The target was an anti-sigma factor antagonist from Thiorhodovibrio: MMPSNGQHLDRNTNSMDILVEKQSDALVFVIKGRLDGSTAPRLQEQLISQLAAAPVVILDCAALDYISSAGLRVLLLATKECKKAKRPFGICNLQNEVQEVFKMSGFSSIIGIFDSREQALEKLVPPA

The starting design was a 64-residue minibinder: DSENRDLKIFLQGHEIFKKYLKGGKNWKKEVIEFLKYYLKQGIITEEEFKELVSLFEVLADFYQ

Co-folded model of the target and the binder:
């Protein structure tokens, strides 16, 4: 239900938050909310602009509640760009419903999927 | 609801994509005909149709 008091602003309908954290030699994007047609362009811009500077990129999806086809496209594009740049890229902490989408779509064979951020860091960040 | 419909249609098209990709046939023709059915029924918009086609094109790059 939309608010009825006239405080509807386009920017107030943003249903996704992105937090960027540096951990070890990885840049970790913490995604919260919904990755859909209205929010996917913002994630794409932030990922692509930072791929050249980050040795390892990890998406932490613990708070990602929903993904649409537009969101899937952004994740594939990020994977493609990281592969072209020879930079490790992975996704961790997928919720069960989102993980089923990745399984059914075959994305788990294309994108590195990890159960936890710790596992992603251990696998993707070189020890020395 | 359009997001839920969108993802369901993508997953159905993905089964077609996977079948024809492995068979060496033109997956794009088959997937586009599948998506055109939904477009003609008014179930997806022209914009959604183009987005879904683009998603399959990006996906296909990983198998080439």
């Amino acid at each position: 239900m939309m608010p009825s008091n006239g405080q509807h602003l386009d920017r107030n309908t943003n249903s996704m938050d992105i937090l960027v954290e540096k951990q070890s030699d990885a840049l970790v994007f913490v995604i919260k909310g919904r990755l859909d047609g209205s929010t996917a362009p913002r994630l794409q811009e932030q990922l692509i602009s930072q791929l050249a500077a980050a040795p390892v990129v990890i998406l932490d999806c613990a708070a990602l509640d929903y993904i649409s086809s537009a969101g899937l496209r952004v994740l594939l594009l990020a994977t493609k760009e990281c592969k072209k740049a020879k930079r490790p890229f992975g996704i961790c902490n997928l919720q069960n419903e989102v993980q089923e989408v990745f399984k059914m779509s075959g994305f788990s064979s294309i994108i590195g999927i990890f159960d936890s951020r710790e596992q992603a860091l251990e696998k993707l960040v070189p020890p020395a | 609801d359009s997001e839920n419909r969108d993802l369901k249609i993508f997953l159905q098209g993905h089964e077609i994509f996977k079948k024809y990709l492995k068979g060496g046939k033109n997956w794009k023709k088959e997937v586009i005909e599948f998506l055109k059915y939904y477009l003609k029924q008014g179930i997806i918009t022209e914009e959604e149709f183009k987005e879904l086609v683009s998603l399959f094109e990006v996906l296909a790059d990983f198998y080439q």

The target's site centred on a hydrophobic patch of Leu72, Leu76, Val101, Met104, Phe107 and Ile110, bordered by Arg34, Tyr66, Ser69, Arg73 and Lys80. The binder met it with its first and third helices and its N-terminal loop. All structures and binding effects here were computed rather than measured, and they may be mistaken.

## Mutant 1

Alanine went in place of the binder's Glu51, methionine in place of Leu59 and leucine in place of Phe62. On the target, Glu51 had grazed Ser69 and Ala70, Leu59 had met Leu76 and Phe107, and Phe62 had lain against Leu76, Thr79, Lys80 and Ile110.

Computed binding went down. Met59 and Leu62 kept the same partners, so the cost may have lain in side-chain shape.

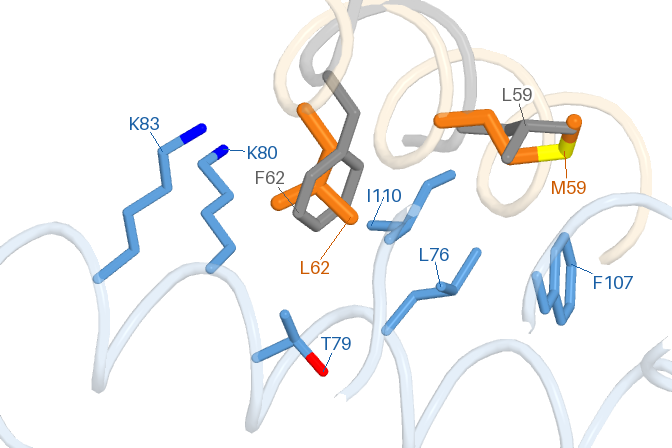
Leucine in place of Phe62 and methionine in place of Leu59 (old side chains gray, new orange), near target Leu76, Lys80 and Phe107 (blue). Here and below, any dashes link polar atoms that lie close in one sampled model; some don't hold up in repeat predictions, and the text doesn't count them.

## Mutant 2

This mutant had glutamine in place of Leu52, leucine in place of Val58 and tryptophan in place of Phe62. Leu52 had brushed target Ser69, Val58 had touched target Leu76 and Leu77, and Phe62 had spanned target Leu76 and Ile110.

Computed binding held about level, and the incumbent stayed. Gln52 settled against Ser69, Leu58 lost Leu77, and Trp62 traded Leu76 for target Lys83. Another aromatic ring seemed acceptable at 62.

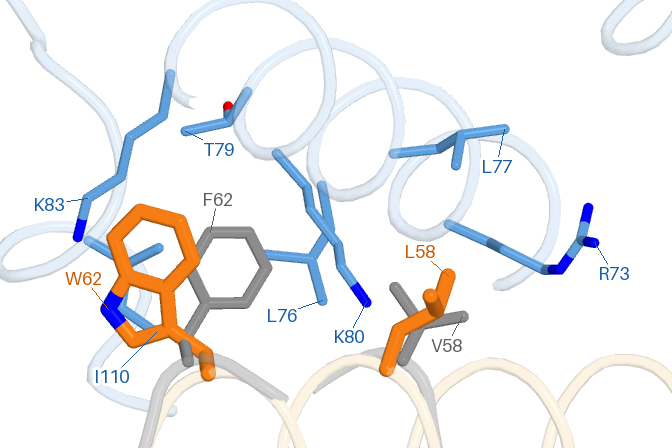
Tryptophan in place of Phe62 and leucine in place of Val58, near target Leu76 and Lys83.

## Mutant 3

Valine stood in place of Asn4, and isoleucine in place of both Leu11 and Phe62. Asn4 had grazed target Tyr66, Leu11 had rested on target Met104 and Ser105, and Phe62 had covered target Leu76 and Ile110.

Computed binding went down. Val4 gained a backbone hydrogen bond to Tyr66 and Ile62 one to target Lys83, but Ile11 lost Met104 and the binder's Asp6 lost its hydrogen bonds to target Ser69. The losses apparently mattered more.

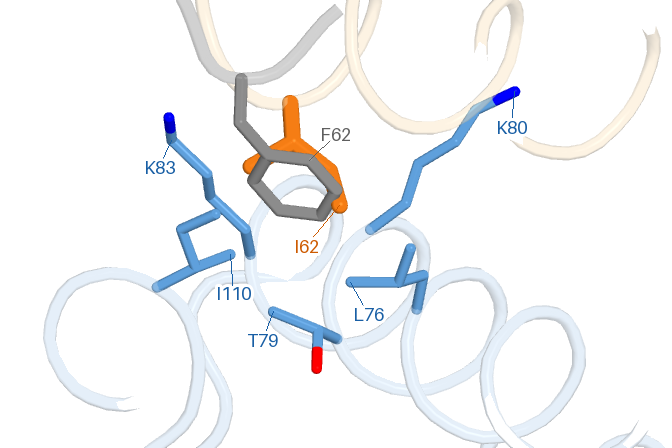
Isoleucine in place of Phe62, near target Leu76, Lys80 and Ile110.

## Mutant 4

The changes were glutamine in place of Glu3, valine in place of Asp6 and phenylalanine in place of Leu55. On the target, Glu3 had formed a salt bridge with Arg34, Asp6 had hydrogen-bonded to Ser69, and Leu55 had touched Ser69, Leu72 and Arg73.

Computed binding went down sharply. Phe55 added target Leu76, but the polar links vanished, a likely cost: glutamine lacks charge, and valine's side chain cannot hydrogen-bond.

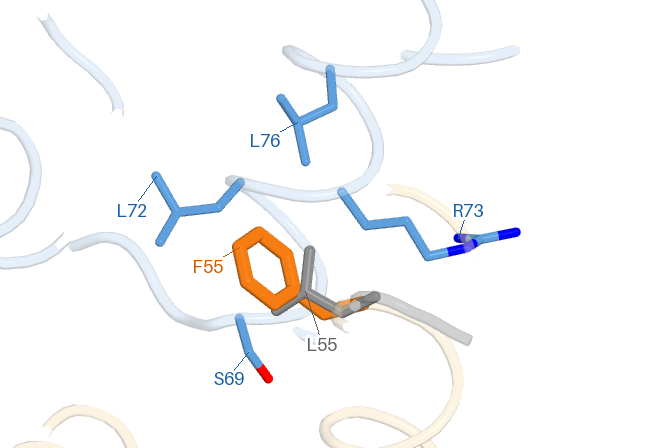
Phenylalanine in place of Leu55, near target Leu72 and Leu76.

## Mutant 5

Proline went in place of Glu30, isoleucine in place of Leu52 and glycine in place of Ser54. Glu30, in the second helix, had made no lasting target contact, while Leu52 had skimmed target Ser69 and Ser54 target Arg73.

Computed binding went up, making this the incumbent. The new residues were just as peripheral, although the binder's Leu55 gained target Phe107. The contacts offered little further explanation.

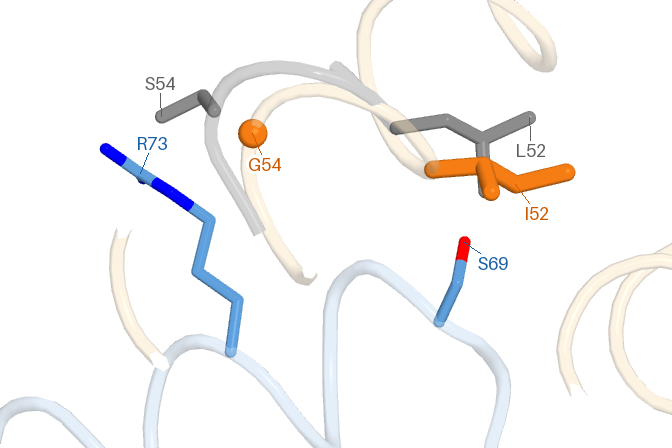
Glycine in place of Ser54 and isoleucine in place of Leu52, near target Ser69 and Arg73.

## Mutant 6

Tryptophan in place of Phe10 accompanied leucine in place of Val58. Phe10 had lain against target Ser105 and Phe107, and Val58 against target Arg73, Leu76 and Leu77.

The pair sent computed binding far down. Both kept their partners, while the binder's Leu7 lost target Ile67. Since Leu58 had been tolerated in mutant 2, tryptophan's bulk was the likelier cause.

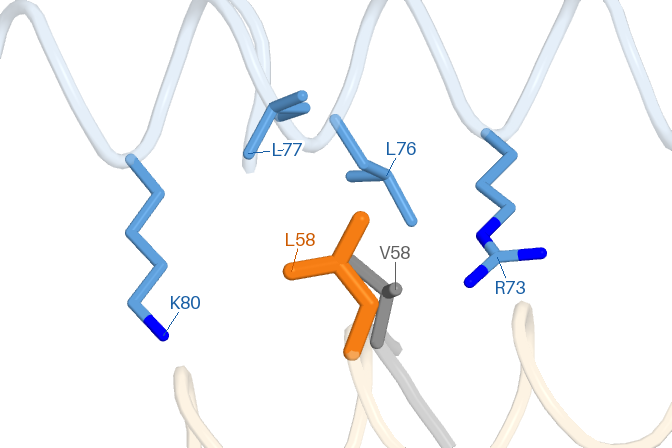
Leucine in place of Val58, near target Arg73, Leu76 and Leu77.

## Mutant 7

This mutant combined tryptophan in place of Phe10, leucine in place of Glu51 and phenylalanine in place of Leu55. Glu51 had touched target Ala70, while Phe10 and Leu55 had shared target Phe107.

Computed binding went down steeply. No reliable binding arrangement emerged, so contacts could not be read. Enlarging two neighbours of Phe107 may have crowded the interface.

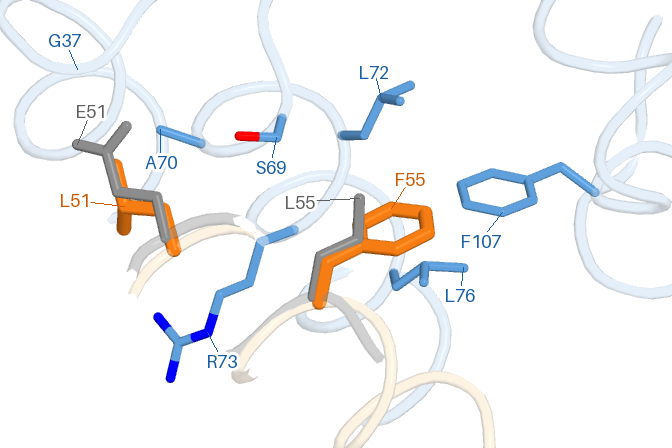
Phenylalanine in place of Leu55 and leucine in place of Glu51, overlaid on the earlier design's pose near target Ala70 and Phe107.

## Mutant 8

Methionine went in place of Ile52, Phe62 and Tyr63. Ile52 had brushed target Ser69, and both rings had leaned on target Ile110.

Computed binding went down. Met52 stayed marginal and Met62 kept phenylalanine's partners, but Met63 found no lasting contact. Flexible chains probably covered this patch less well than flat rings.

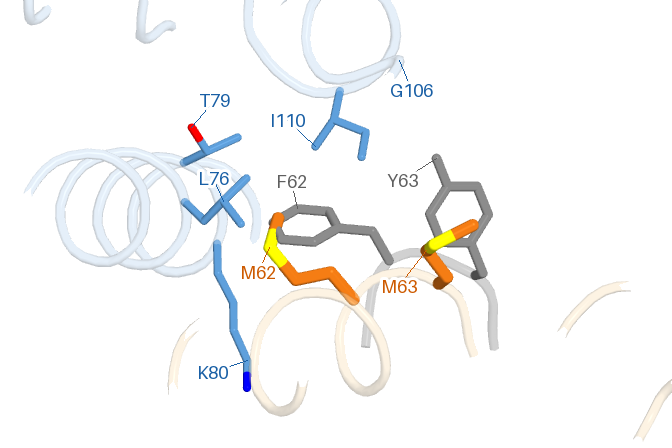
Methionine in place of Phe62 and Tyr63, near target Leu76 and Ile110.

## Mutant 9

Alanine stood in place of Leu7, isoleucine in place of Leu11 and valine in place of Leu55. On the target, Leu7 had touched Ile67, Ser68 and Leu72; Leu11, Met104 and Ser105; and Leu55, Ser69, Leu72, Arg73 and Phe107.

Computed binding went down a long way. Ala7 touched only target Val101, Ile11 kept only Met104, and Val55 lost Leu72 and Phe107. Shorter side chains at 7 and 55 probably left the hydrophobic patch underfilled.

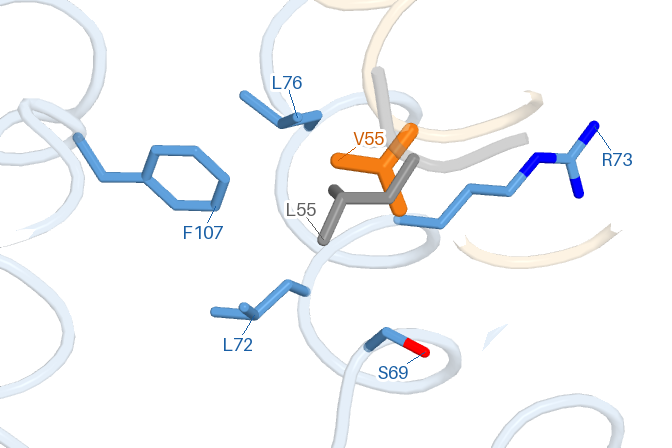
Valine in place of Leu55, near target Leu72 and Phe107.

## Mutant 10

Isoleucine in place of Leu11 came with tyrosine in place of Asp61. Leu11 had contacted target Met104 and Ser105, and Asp61 had formed a salt bridge with target Lys80.

Together they took computed binding down. Ile11 lost Ser105, and Tyr61 lay against Lys80 without pairing charges. Either could have contributed, though every mutant with isoleucine at 11 had fared poorly, perhaps because it branches close to the helix backbone.

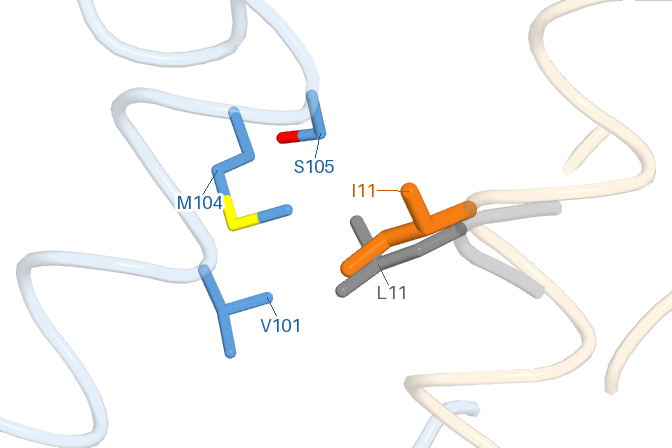
Isoleucine in place of Leu11, near target Met104 and Ser105.

## Mutant 11

The changes were threonine in place of Asp6, asparagine in place of Leu11 and valine in place of Phe62. Asp6 had hydrogen-bonded to target Ser69, Leu11 had covered target Met104 and Ser105, and Phe62 had met target Leu76, Thr79, Lys80 and Ile110.

Computed binding went down heavily. Thr6 only grazed Ser69, and Val62 kept just Lys80 of those partners. New hydrogen bonds, from Asn11 to Met104 and Ser105 and from Val62's backbone to target Lys83, apparently could not compensate.

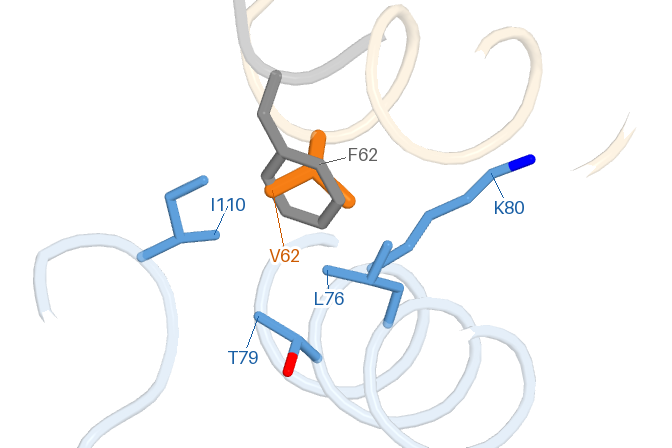
Valine in place of Phe62, near target Leu76, Lys80 and Ile110.

## Mutant 12

Phenylalanine went in place of Leu11, aspartate in place of Glu51 and threonine in place of Asp61. On the target, Leu11 had touched Met104 and Ser105, Glu51 had met Ala70, and Asp61 had paired with Lys80.

Computed binding went up, and all three changes were carried forward. Phe11 added target Val101, Asp51 kept Ala70, and Thr61 hydrogen-bonded to Lys80 and lay against it. The ring's wider hydrophobic reach plausibly helped, though its effect was not isolated.

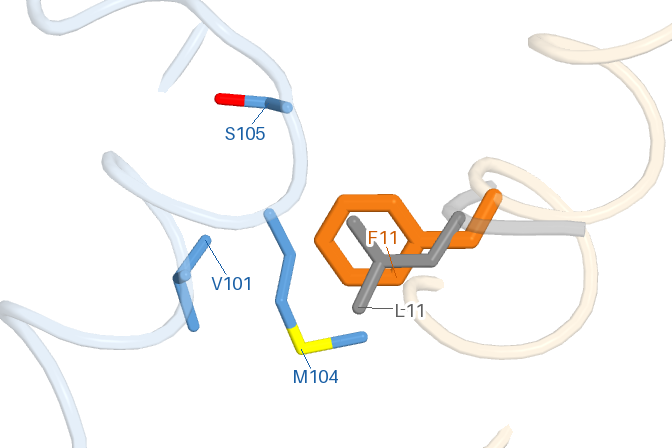
Phenylalanine in place of Leu11, near target Val101, Met104 and Ser105.

## Mutant 13

Tyrosine in place of Asn4 joined tryptophan in place of Thr61. Asn4 had skimmed target Tyr66, and Thr61 had hydrogen-bonded to target Lys80.

With these, computed binding went up, giving a new incumbent. Tyr4 lay against target Tyr66 and Glu97, taking over a backbone hydrogen bond to Tyr66 from the binder's Glu3. Trp61 spread across target Lys80, Lys83 and Lys84. Rings can rest on the hydrocarbon stems of charged side chains, so either may have buried more of the site's rim.

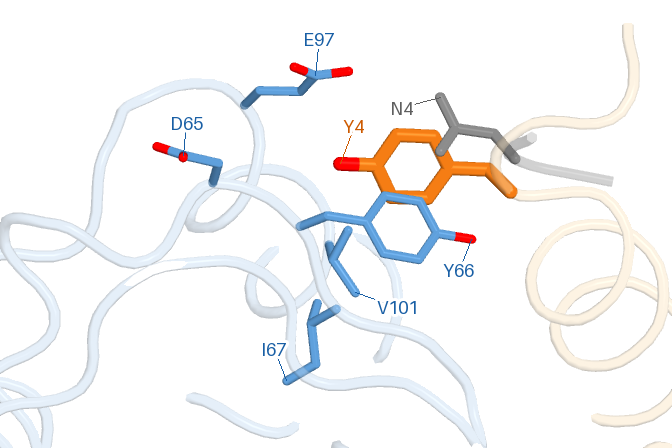
Tyrosine in place of Asn4, near target Tyr66 and Glu97.

## Mutant 14

Leucine stood in place of Phe10 and methionine in place of Leu59. Both old residues had touched target Phe107, and Leu59 also target Leu76.

Computed binding went down. Met59 kept its partners, but Leu10 lost Phe107 and made only glancing contacts. The missing aromatic pairing was a plausible cause, although Met59, also present in mutant 1, could have contributed.

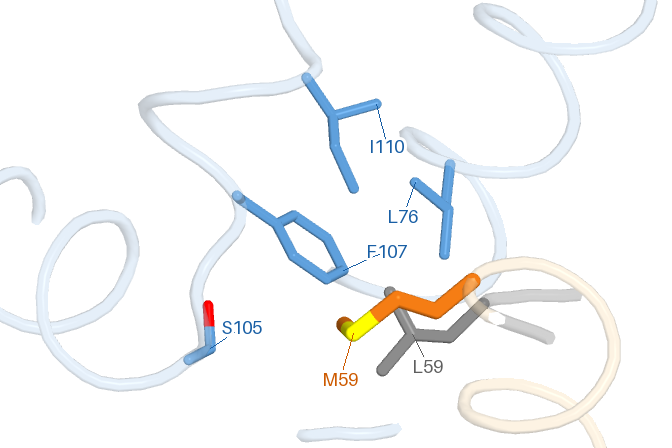
Methionine in place of Leu59, near target Leu76 and Phe107.

## Mutant 15

This mutant had leucine in place of Phe11, phenylalanine in place of Ile52 and glutamine in place of Gly54. Phe11 had covered target Val101, Met104 and Ser105, while Ile52 had grazed target Ser69 and Gly54 target Arg73.

Computed binding went down, despite a new hydrogen bond from Gln54 to Arg73. Phe52 stayed marginal, Leu11 lost Val101, and the binder's Tyr4 left target Tyr66 and Glu97. This supported a preference for a ring at 11 without proving it.

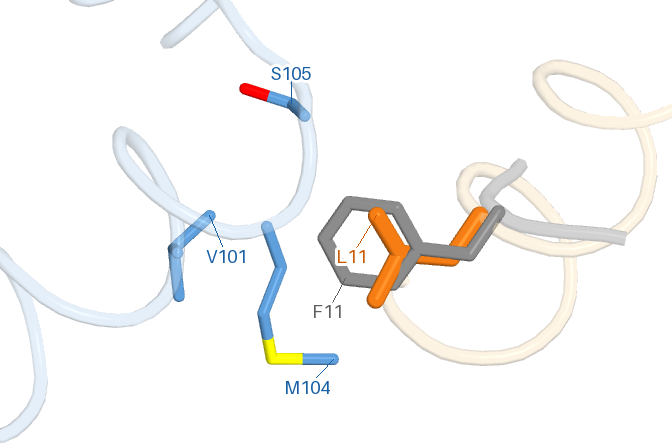
Leucine in place of Phe11, near target Val101, Met104 and Ser105.

## Mutant 16

Leucine went in place of Glu3 and aspartate in place of Leu7. Glu3 had paired with target Arg34 and touched target Tyr66, while Leu7 had sat among target Ser68, Ser69, Leu72 and Val101.

Computed binding went far down. Leu3 kept only Tyr66, Asp7 had no lasting contact, and the binder's Asp6 lost its hydrogen bonds to Ser69. A charge facing hydrophobic surface probably compounded the loss of the salt bridge.

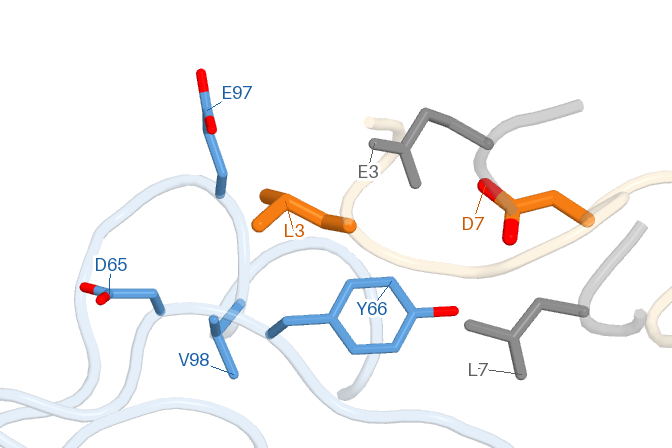
Leucine in place of Glu3 and aspartate in place of Leu7, with the old binder overlaid on the new pose near target Tyr66 and Glu97.

## The resulting design

Mutant 13 was the best overall, with a confidently modelled interface and computed binding far above the start. It carried Tyr4, Phe11, Pro30, Asp51, Ile52, Gly54 and Trp61.

Its sequence was: DSEYRDLKIFFQGHEIFKKYLKGGKNWKKPVIEFLKYYLKQGIITEEEFKDIVGLFEVLAWFYQ

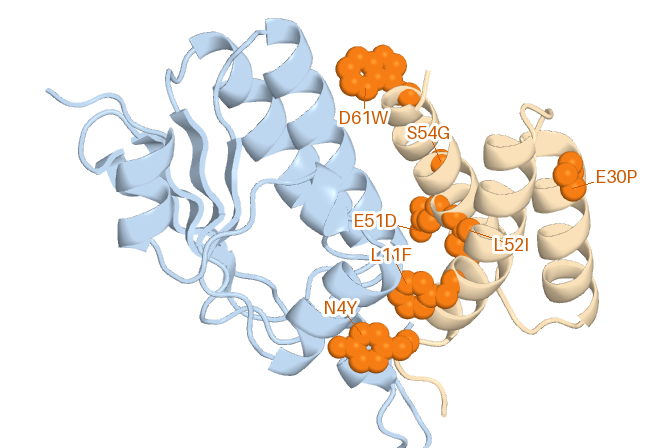
The final complex, with the target pale blue, the binder pale orange and side chains differing from the start as orange spheres.

Because changes always came in groups, the preferences at single positions remained inferences. At the centre, the predictions favored leucine at binder positions 7, 55 and 59, covering target Leu72, Leu76, Val101 and Phe107. They favored phenylalanine at 10 against target Phe107, phenylalanine at 11 over target Val101 and Met104, and aromatic rings at 62 and 63 by target Ile110. At the rim, they favored the binder's Glu3 paired with target Arg34, Asp6 hydrogen-bonded to target Ser69, Tyr4 beside target Tyr66, and Trp61 across the target's lysines, where a salt bridge appeared dispensable.

The predictions went against designs that removed the acids at 3 or 6, shortened or charged Leu7, resized Phe10 or Leu55, put isoleucine or asparagine at 11, or gave up the ring at 62.